Redesigning a minibinder against a Ceraceosorus COQ10 START domain protein

The target was the coenzyme Q-binding protein COQ10 START domain-containing protein from Ceraceosorus.

Target sequence: MTIAAPFRDLTATPNQPLSRVVFTSGTRVRIAAPREVVWRVITALDEYAEWNSTMRSFELDGAEAAPLREGAKGKMKWDDGSGKPMEVPELITKLADDAIQSTLAWQGLLLPSWLGIAERVQTVSTLPEEGAAACMVTNWESMSGPFAWIGYYLLGLQSKLDQGNATYCHDLKSRCEEVWGRERVV

Starting binder: MEDFASLSKKLKKKFLKDAKKAYKEFKKEVKKARKSGNDKALPAIGDKLDDKLFEARAEVLEESKEEQ

Predicted complex (target, then binder):
């Protein structure tokens, strides 16, 4: 059984209506931990360096540890596997937590939006038949705009994002199940 | 669907030809807008390119279904 299931179906993001999405790289993973534990791991951006091999760090801007909120800006050191991580400015575009689904999204700010938008969404959803035993994370990045077409057709960017997303979801699953394993014992 | 790698060589060439033409026009329009200081036009110029590329993709995907 695969740990993560890739998908490429075009999928909207907060700033990208479906009609404008050029391509999507997504992954779904079942995590054997309560939704609340998984959500805590996803939103603890300052701990990413401890477990996340693709997002080597993610630091929100501010004089103090600013709280995670929509409109917050930060910097992520992203490693595509080359060993030369790049710093990507990010904008938090969605932060929502309701009874059945939690959502965190951010948009890269490397390009002006008329040239391209790259936006990542992560949702943590209940699995009704599993209760607190497991939840589902759906993680996708969608790209739009003129440079997205170049990334898709000329640079093989979808396959590179698929590989990075699989690694991310594996790391996330491992971290969450480790955290939950420790918390259950206590 | 949208898998460029699965298109025939003929359809790949058709899409790339249409895309190259659309990008040439996009570059000209961006240059003109920048020279005249009309940065407010840039989003619409980008949307126009996207519209042409979506149309070109839809055309080759439809033709690909007919080949199957």
């Amino acid at each position: 059984m695969t740990i993560a299931a890739p998908f490429r179906d075009l999928t909207a993001t907060p700033n990208q209506p479906l009609s404008r999405v050029v391509f999507t790289s997504g992954t779904r993973v079942r995590i054997a931990a309560p939704r609340e534990v998984v959500w805590r791991v996803i939103t603890a951006l300052d701990e990413y360096a401890e477990w996340n091999s693709t997002m080597r760090s993610f630091e929100l801007d501010g004089a103090e540890a600013a709280p995670l909120r929509e409109g917050a800006k930060g910097k992520m050191k992203w490693d595509d596997g080359s060993g030369k991580p790049m710093e990507v400015p990010e904008l938090i575009t969605k932060l929502a937590d309701d009874a059945i689904q939690s959502t965190l999204a951010w948009q890269g700010l490397l390009l002006p939006s008329w040239l391209g938008i790259a936006e990542r969404v992560q949702t943590v959803s209940t699995l009704p038949e599993e209760g607190a035993a497991a939840c589902m994370v759906t993680n996708w990045e969608s790209m739009s705009g003129p440079f997205a077409w170049i990334g898709y057709y000329l640079l093989g960017l979808q396959s590179k994002l698929d590989q990075g997303n699989a690694t991310y979801c594996h790391d996330l699953k491992s971290r969450c199940e480790e955290v939950w394993g420790r918390e259950r014992v206590v | 669907m949208e898998d460029f790698a699965s298109l025939s060589k003929k359809l790949k060439k058709k899409f790339l030809k249409d895309a190259k033409k659309a990008y040439k026009e996009f570059k000209k329009e961006v240059k003109k807008a920048r020279k005249s200081g009309n940065d407010k036009a840039l989003p619409a110029i980008g949307d126009k390119l996207d519209d042409k590329l979506f149309e070109a993709r839809a055309e080759v995907l439809e033709e690909s279904k007919e080949e199957q």

All structures and outcomes here were computed rather than measured, with each substitution judged by how a structure prediction model scored the interface.

The first candidate carried L53I in the binder's second helix, and predicted affinity was far lower than for the starting design. L53 had rested against the target's W149, whereas with isoleucine the model could not place the binder reliably. Branching next to the backbone may have suited the helix or the packing poorly.

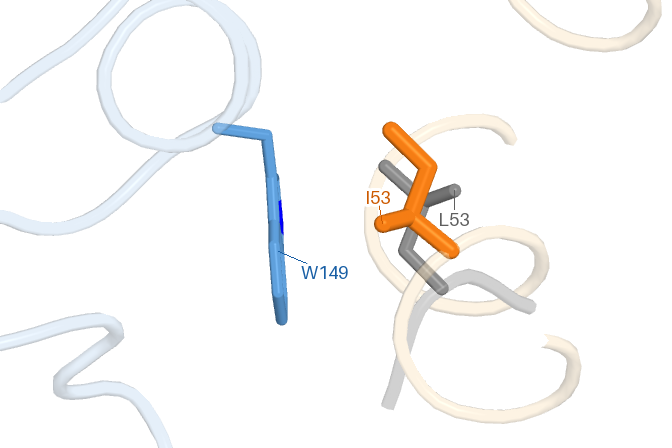
L53I beside target W149, with the old side chain in gray, the new one in orange and the target in blue. Here and below, any dashes link polar atoms that lie close in one sampled model; a bond that most other predictions lack is treated as absent in the text.

F26N, in the first helix, also made the modelled interaction much weaker. The phenylalanine had lain against target W114 and P146, and no dependable binding arrangement emerged without it. A small polar amide was probably a poor cover for those two nonpolar rings.

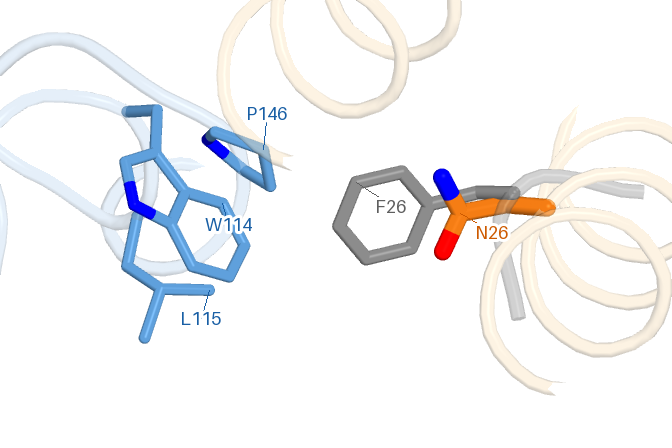
F26N with target W114, L115 and P146.

G46S, in the second helix, was superior by the score and became the running best. Glycine had only grazed target W114 and P146. Serine sat against both and hydrogen bonded to the W114 backbone, while binder Y23 gained packing against P146. The small side chain apparently filled a gap and supplied a partner for a backbone polar group.

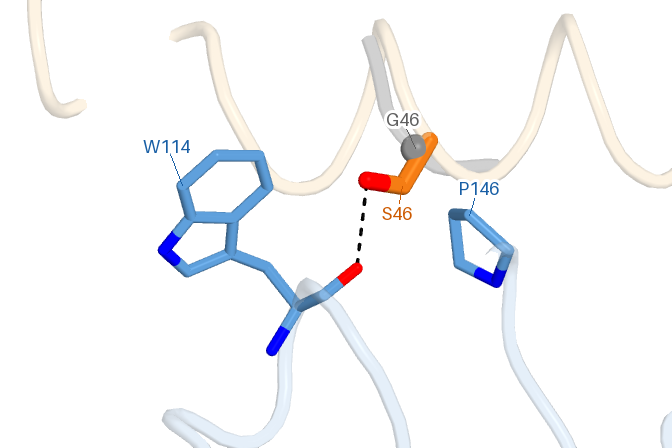
G46S with target W114 and P146.

The next candidate combined F15M in the first helix with D50L in the second, and was far inferior to the running best by the score. Methionine kept the contacts with target W149 and Y153. Leucine touched target G145, P146 and W149, but gave up aspartate's salt bridge to R20 and hydrogen bond to W149, and other contacts shifted around it. Losing those polar bonds was the likelier cause, although the substitutions were not separated.

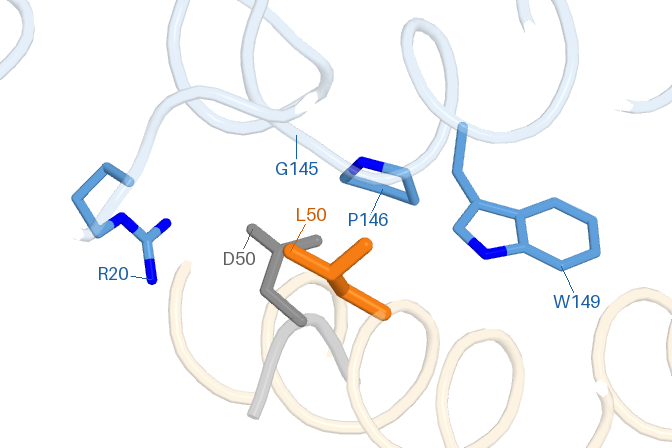
D50L with target R20, G145, P146 and W149.

Pairing F26Y with the second-helix substitution L42R lowered predicted affinity. Tyrosine lost the contact with target W114 and only brushed L115 and P146. Arginine still reached W114, but binder V30 no longer did, and binder Y23 lost its packing against P146. Either the hydroxyl or the charge could have unsettled this largely nonpolar patch.

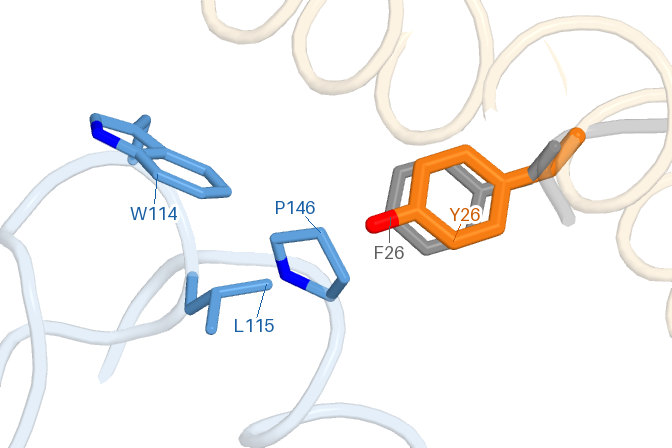
F26Y with target W114, L115 and P146.

D3E, in the binder's N-terminal loop, left predicted affinity essentially unchanged and was not kept. Neither acid made a lasting contact with the target, so the extra length presumably had nothing to act on.

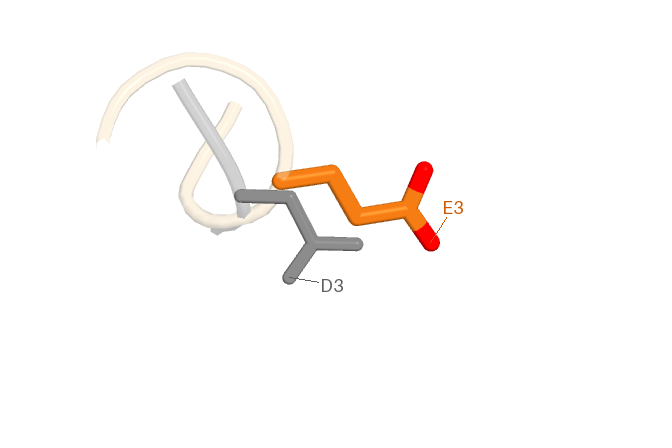
D3E, with no target residue near enough to draw.

With D47E and D51Y together in the second helix, the modelled interaction got weaker. Both aspartates had formed salt bridges with target R20, and D47 had also made a backbone hydrogen bond with it. Glutamate scarcely reached R20, tyrosine found no stable partner, and binder D50 lost its contact with target G145. A new backbone hydrogen bond between binder E2 and target Y152 apparently could not make up for thinning the acidic cluster.

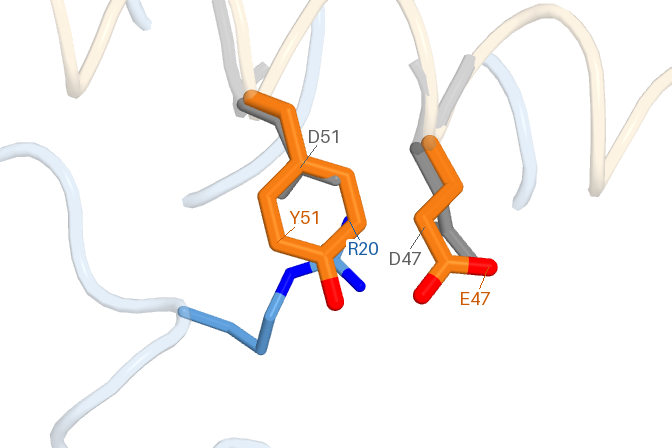
D47E and D51Y with target R20.

A candidate bearing M1G at the N-terminus and D47N came out about level by the score, so the running best stood. Glycine gave up methionine's contact with target L10 and a backbone hydrogen bond to Y152, merely skimming R8, D9 and L10. Asparagine lost both bonds to target R20. That made D47 look dispensable and hinted that D51Y had been the costlier half of the previous pair.

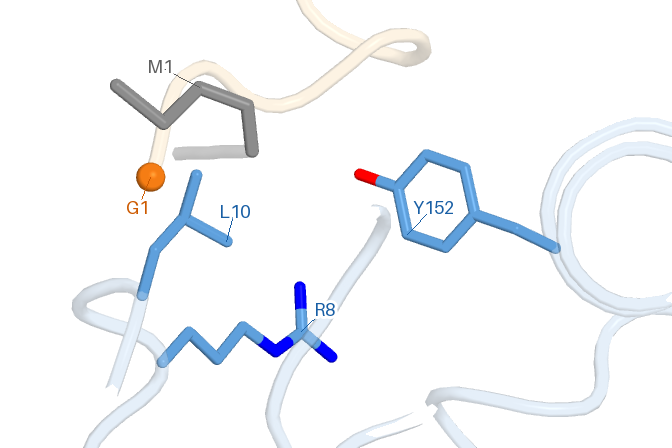
M1G with target R8, L10 and Y152.

L53Q with F54E, neighbours on the second helix, was expected to reduce affinity sharply. L53 had contacted target W149, and F54 had spanned R20, V21, V22 and W149. With both made polar, the model found no trustworthy placement for the binder, probably because a central hydrophobic patch had been removed.

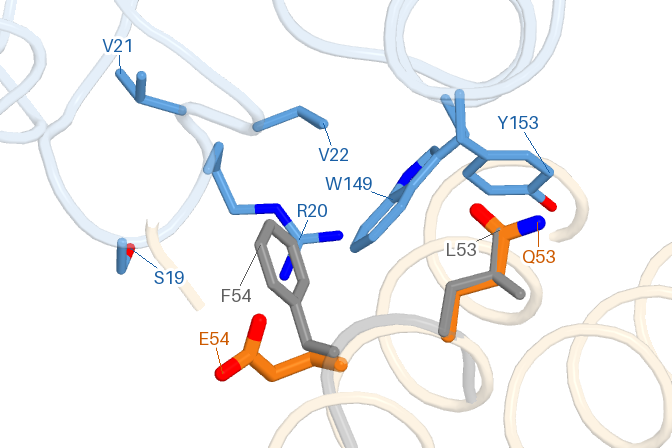
L53Q and F54E laid onto the earlier design's pose, with target S19, R20, V21, V22, W149 and Y153.

F4R, in the N-terminal loop, made no appreciable difference to predicted affinity and was not carried forward. Arginine leaned on target Y152, as phenylalanine had in the running best. Its long chain and flat charged tip can both lie against an aromatic ring, which may explain the tolerance.

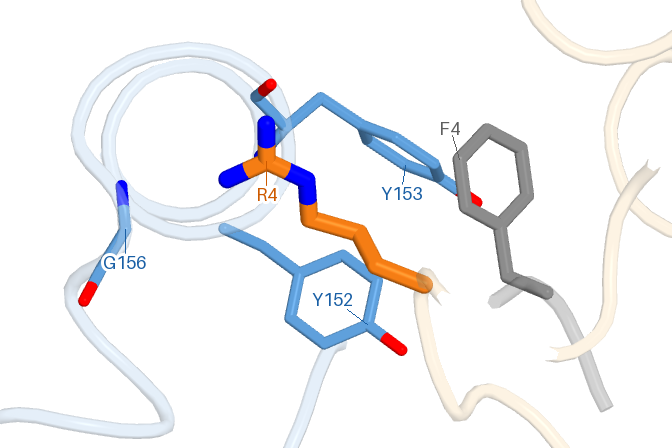
F4R with target Y152, Y153 and G156.

L42I on its own was inferior by the score. Isoleucine still touched target W114, but binder V30 lost its contact with that ring, just as in the candidate containing L42R. Leucine's particular shape may have let positions 30 and 42 meet the tryptophan together.

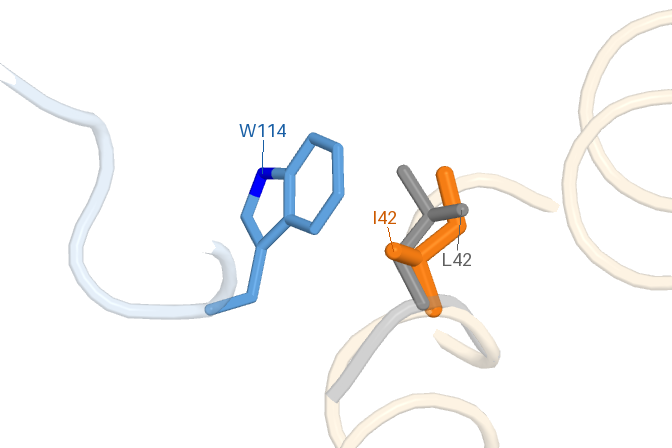
L42I with target W114.

After D50E the modelled interaction was about as strong as before, and aspartate stayed. Glutamate preserved the salt bridge to target R20 and the hydrogen bond to W149, adding a hydrogen bond to the G145 backbone and a contact with P146. Set beside the candidate containing D50L, this suggested that the carboxylate mattered more than side-chain length.

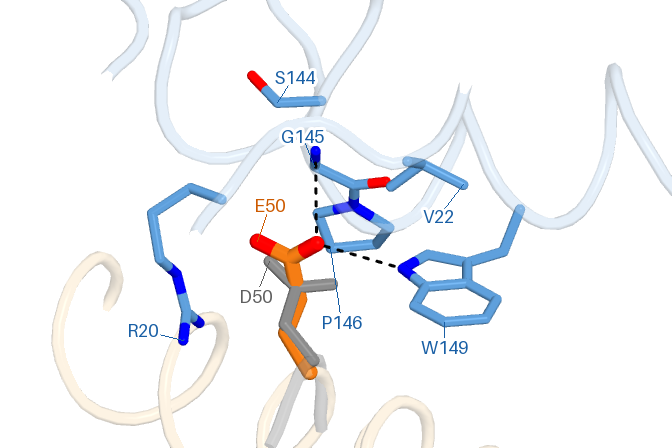
D50E with target R20, G145, P146 and W149 among the surrounding residues.

Combining D51H and L53Y gave much lower predicted affinity. Histidine lost the salt bridge to target R20. Tyrosine kept the W149 contact and both touched and hydrogen bonded to target Y153. Although some other contacts appeared, binder Y23 came away from target P146, and binder F26 from target W114. The larger ring may have displaced the first helix, but its effect could not be separated from that of the lost charge.

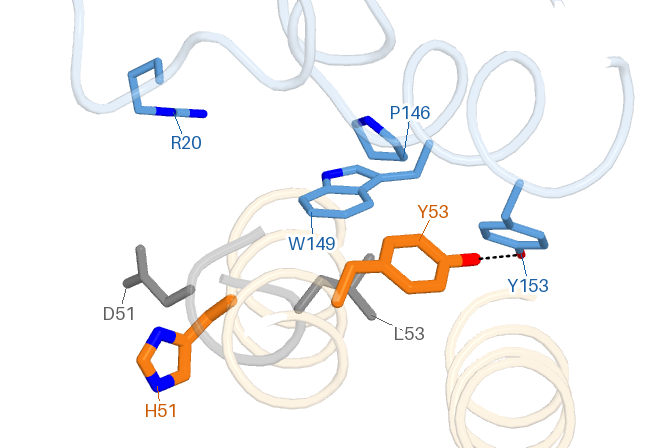
D51H and L53Y with target R20, P146, W149 and Y153.

F15L roughly tied with the running best by the score and was not adopted. Leucine held on to target Y153 but no longer reached W149, so an aromatic ring did not seem essential at this position.

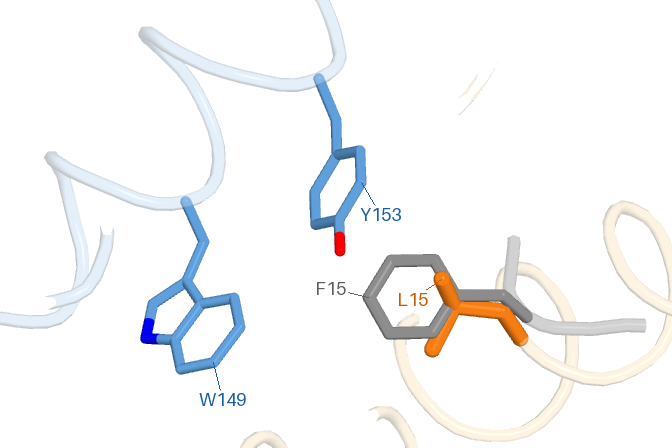
F15L with target W149 and Y153.

K12Q and F26W, both in the first helix, were together expected to enhance affinity, and they joined G46S in the running best. Position 12 had no persistent target contact before or after. Tryptophan kept target W114 and P146 and extended to L115, while binder R57 gained a hydrogen bond to target Y153. Broader coverage of the nonpolar loop was the plausible explanation, though F26W was never tested alone.

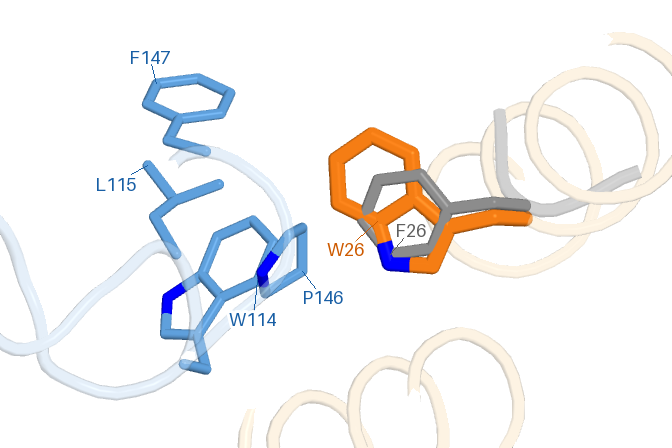
F26W with target W114, L115, P146 and F147.

Adding L7Y in the N-terminal loop and Y23F in the first helix raised predicted affinity, and both were kept. Neither residue at position 7 engaged the target consistently. Phenylalanine gave up tyrosine's hydrogen bond to the target P146 backbone, but stayed against P146 and I150 and gained W149. Binder M1 also picked up target R8, and binder E2 touched and hydrogen bonded to target Y153. The gain could have come from a better-seated ring, a repositioned loop, or both.

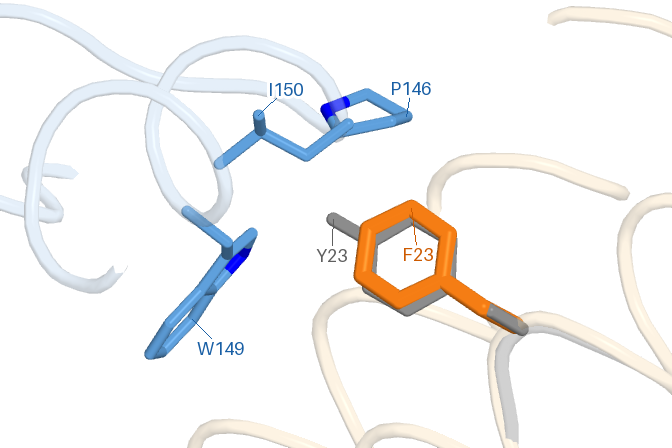
Y23F with target P146, W149 and I150.

The best design overall therefore carried L7Y, K12Q, Y23F, F26W and G46S. Its predicted affinity was far higher than that of the starting binder, and its interface was modelled with confidence.

Final binder: MEDFASYSKKLQKKFLKDAKKAFKEWKKEVKKARKSGNDKALPAISDKLDDKLFEARAEVLEESKEEQ

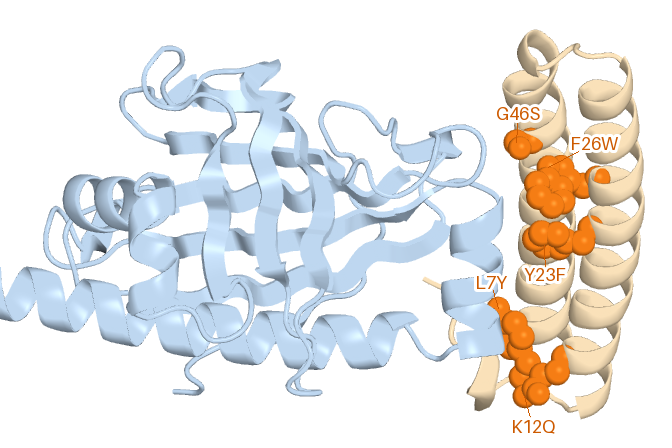
The final complex, with the target in pale blue, the binder in pale orange and the side chains that differ from the start as orange spheres.

Taken together, the predictions favored two binder helices covering the target's W114, P146 and W149 with closely fitting, mostly nonpolar side chains. Around W114 and P146, that meant a large aromatic at binder position 26, leucine at 42 alongside V30, and a small serine at 46 that could bond to the target backbone. Around W149, it meant leucine at binder position 53 and phenylalanines at 23 and 54, although the evidence for those two rings, and for W26, came from paired substitutions. Target R20 was best met by acids, with either aspartate or glutamate at binder position 50 and probably aspartate at 51.

Binder positions 1, 3, 4, 15 and 47 each tolerated at least one replacement. The predictions disfavored candidates that made the hydrophobic anchors polar, removed the charge at 50 or 51, or put a bulky ring at 53. Even isoleucine in place of leucine at 42 or 53 weakened the modelled interaction, suggesting that these sites needed a particular shape as well as hydrophobicity.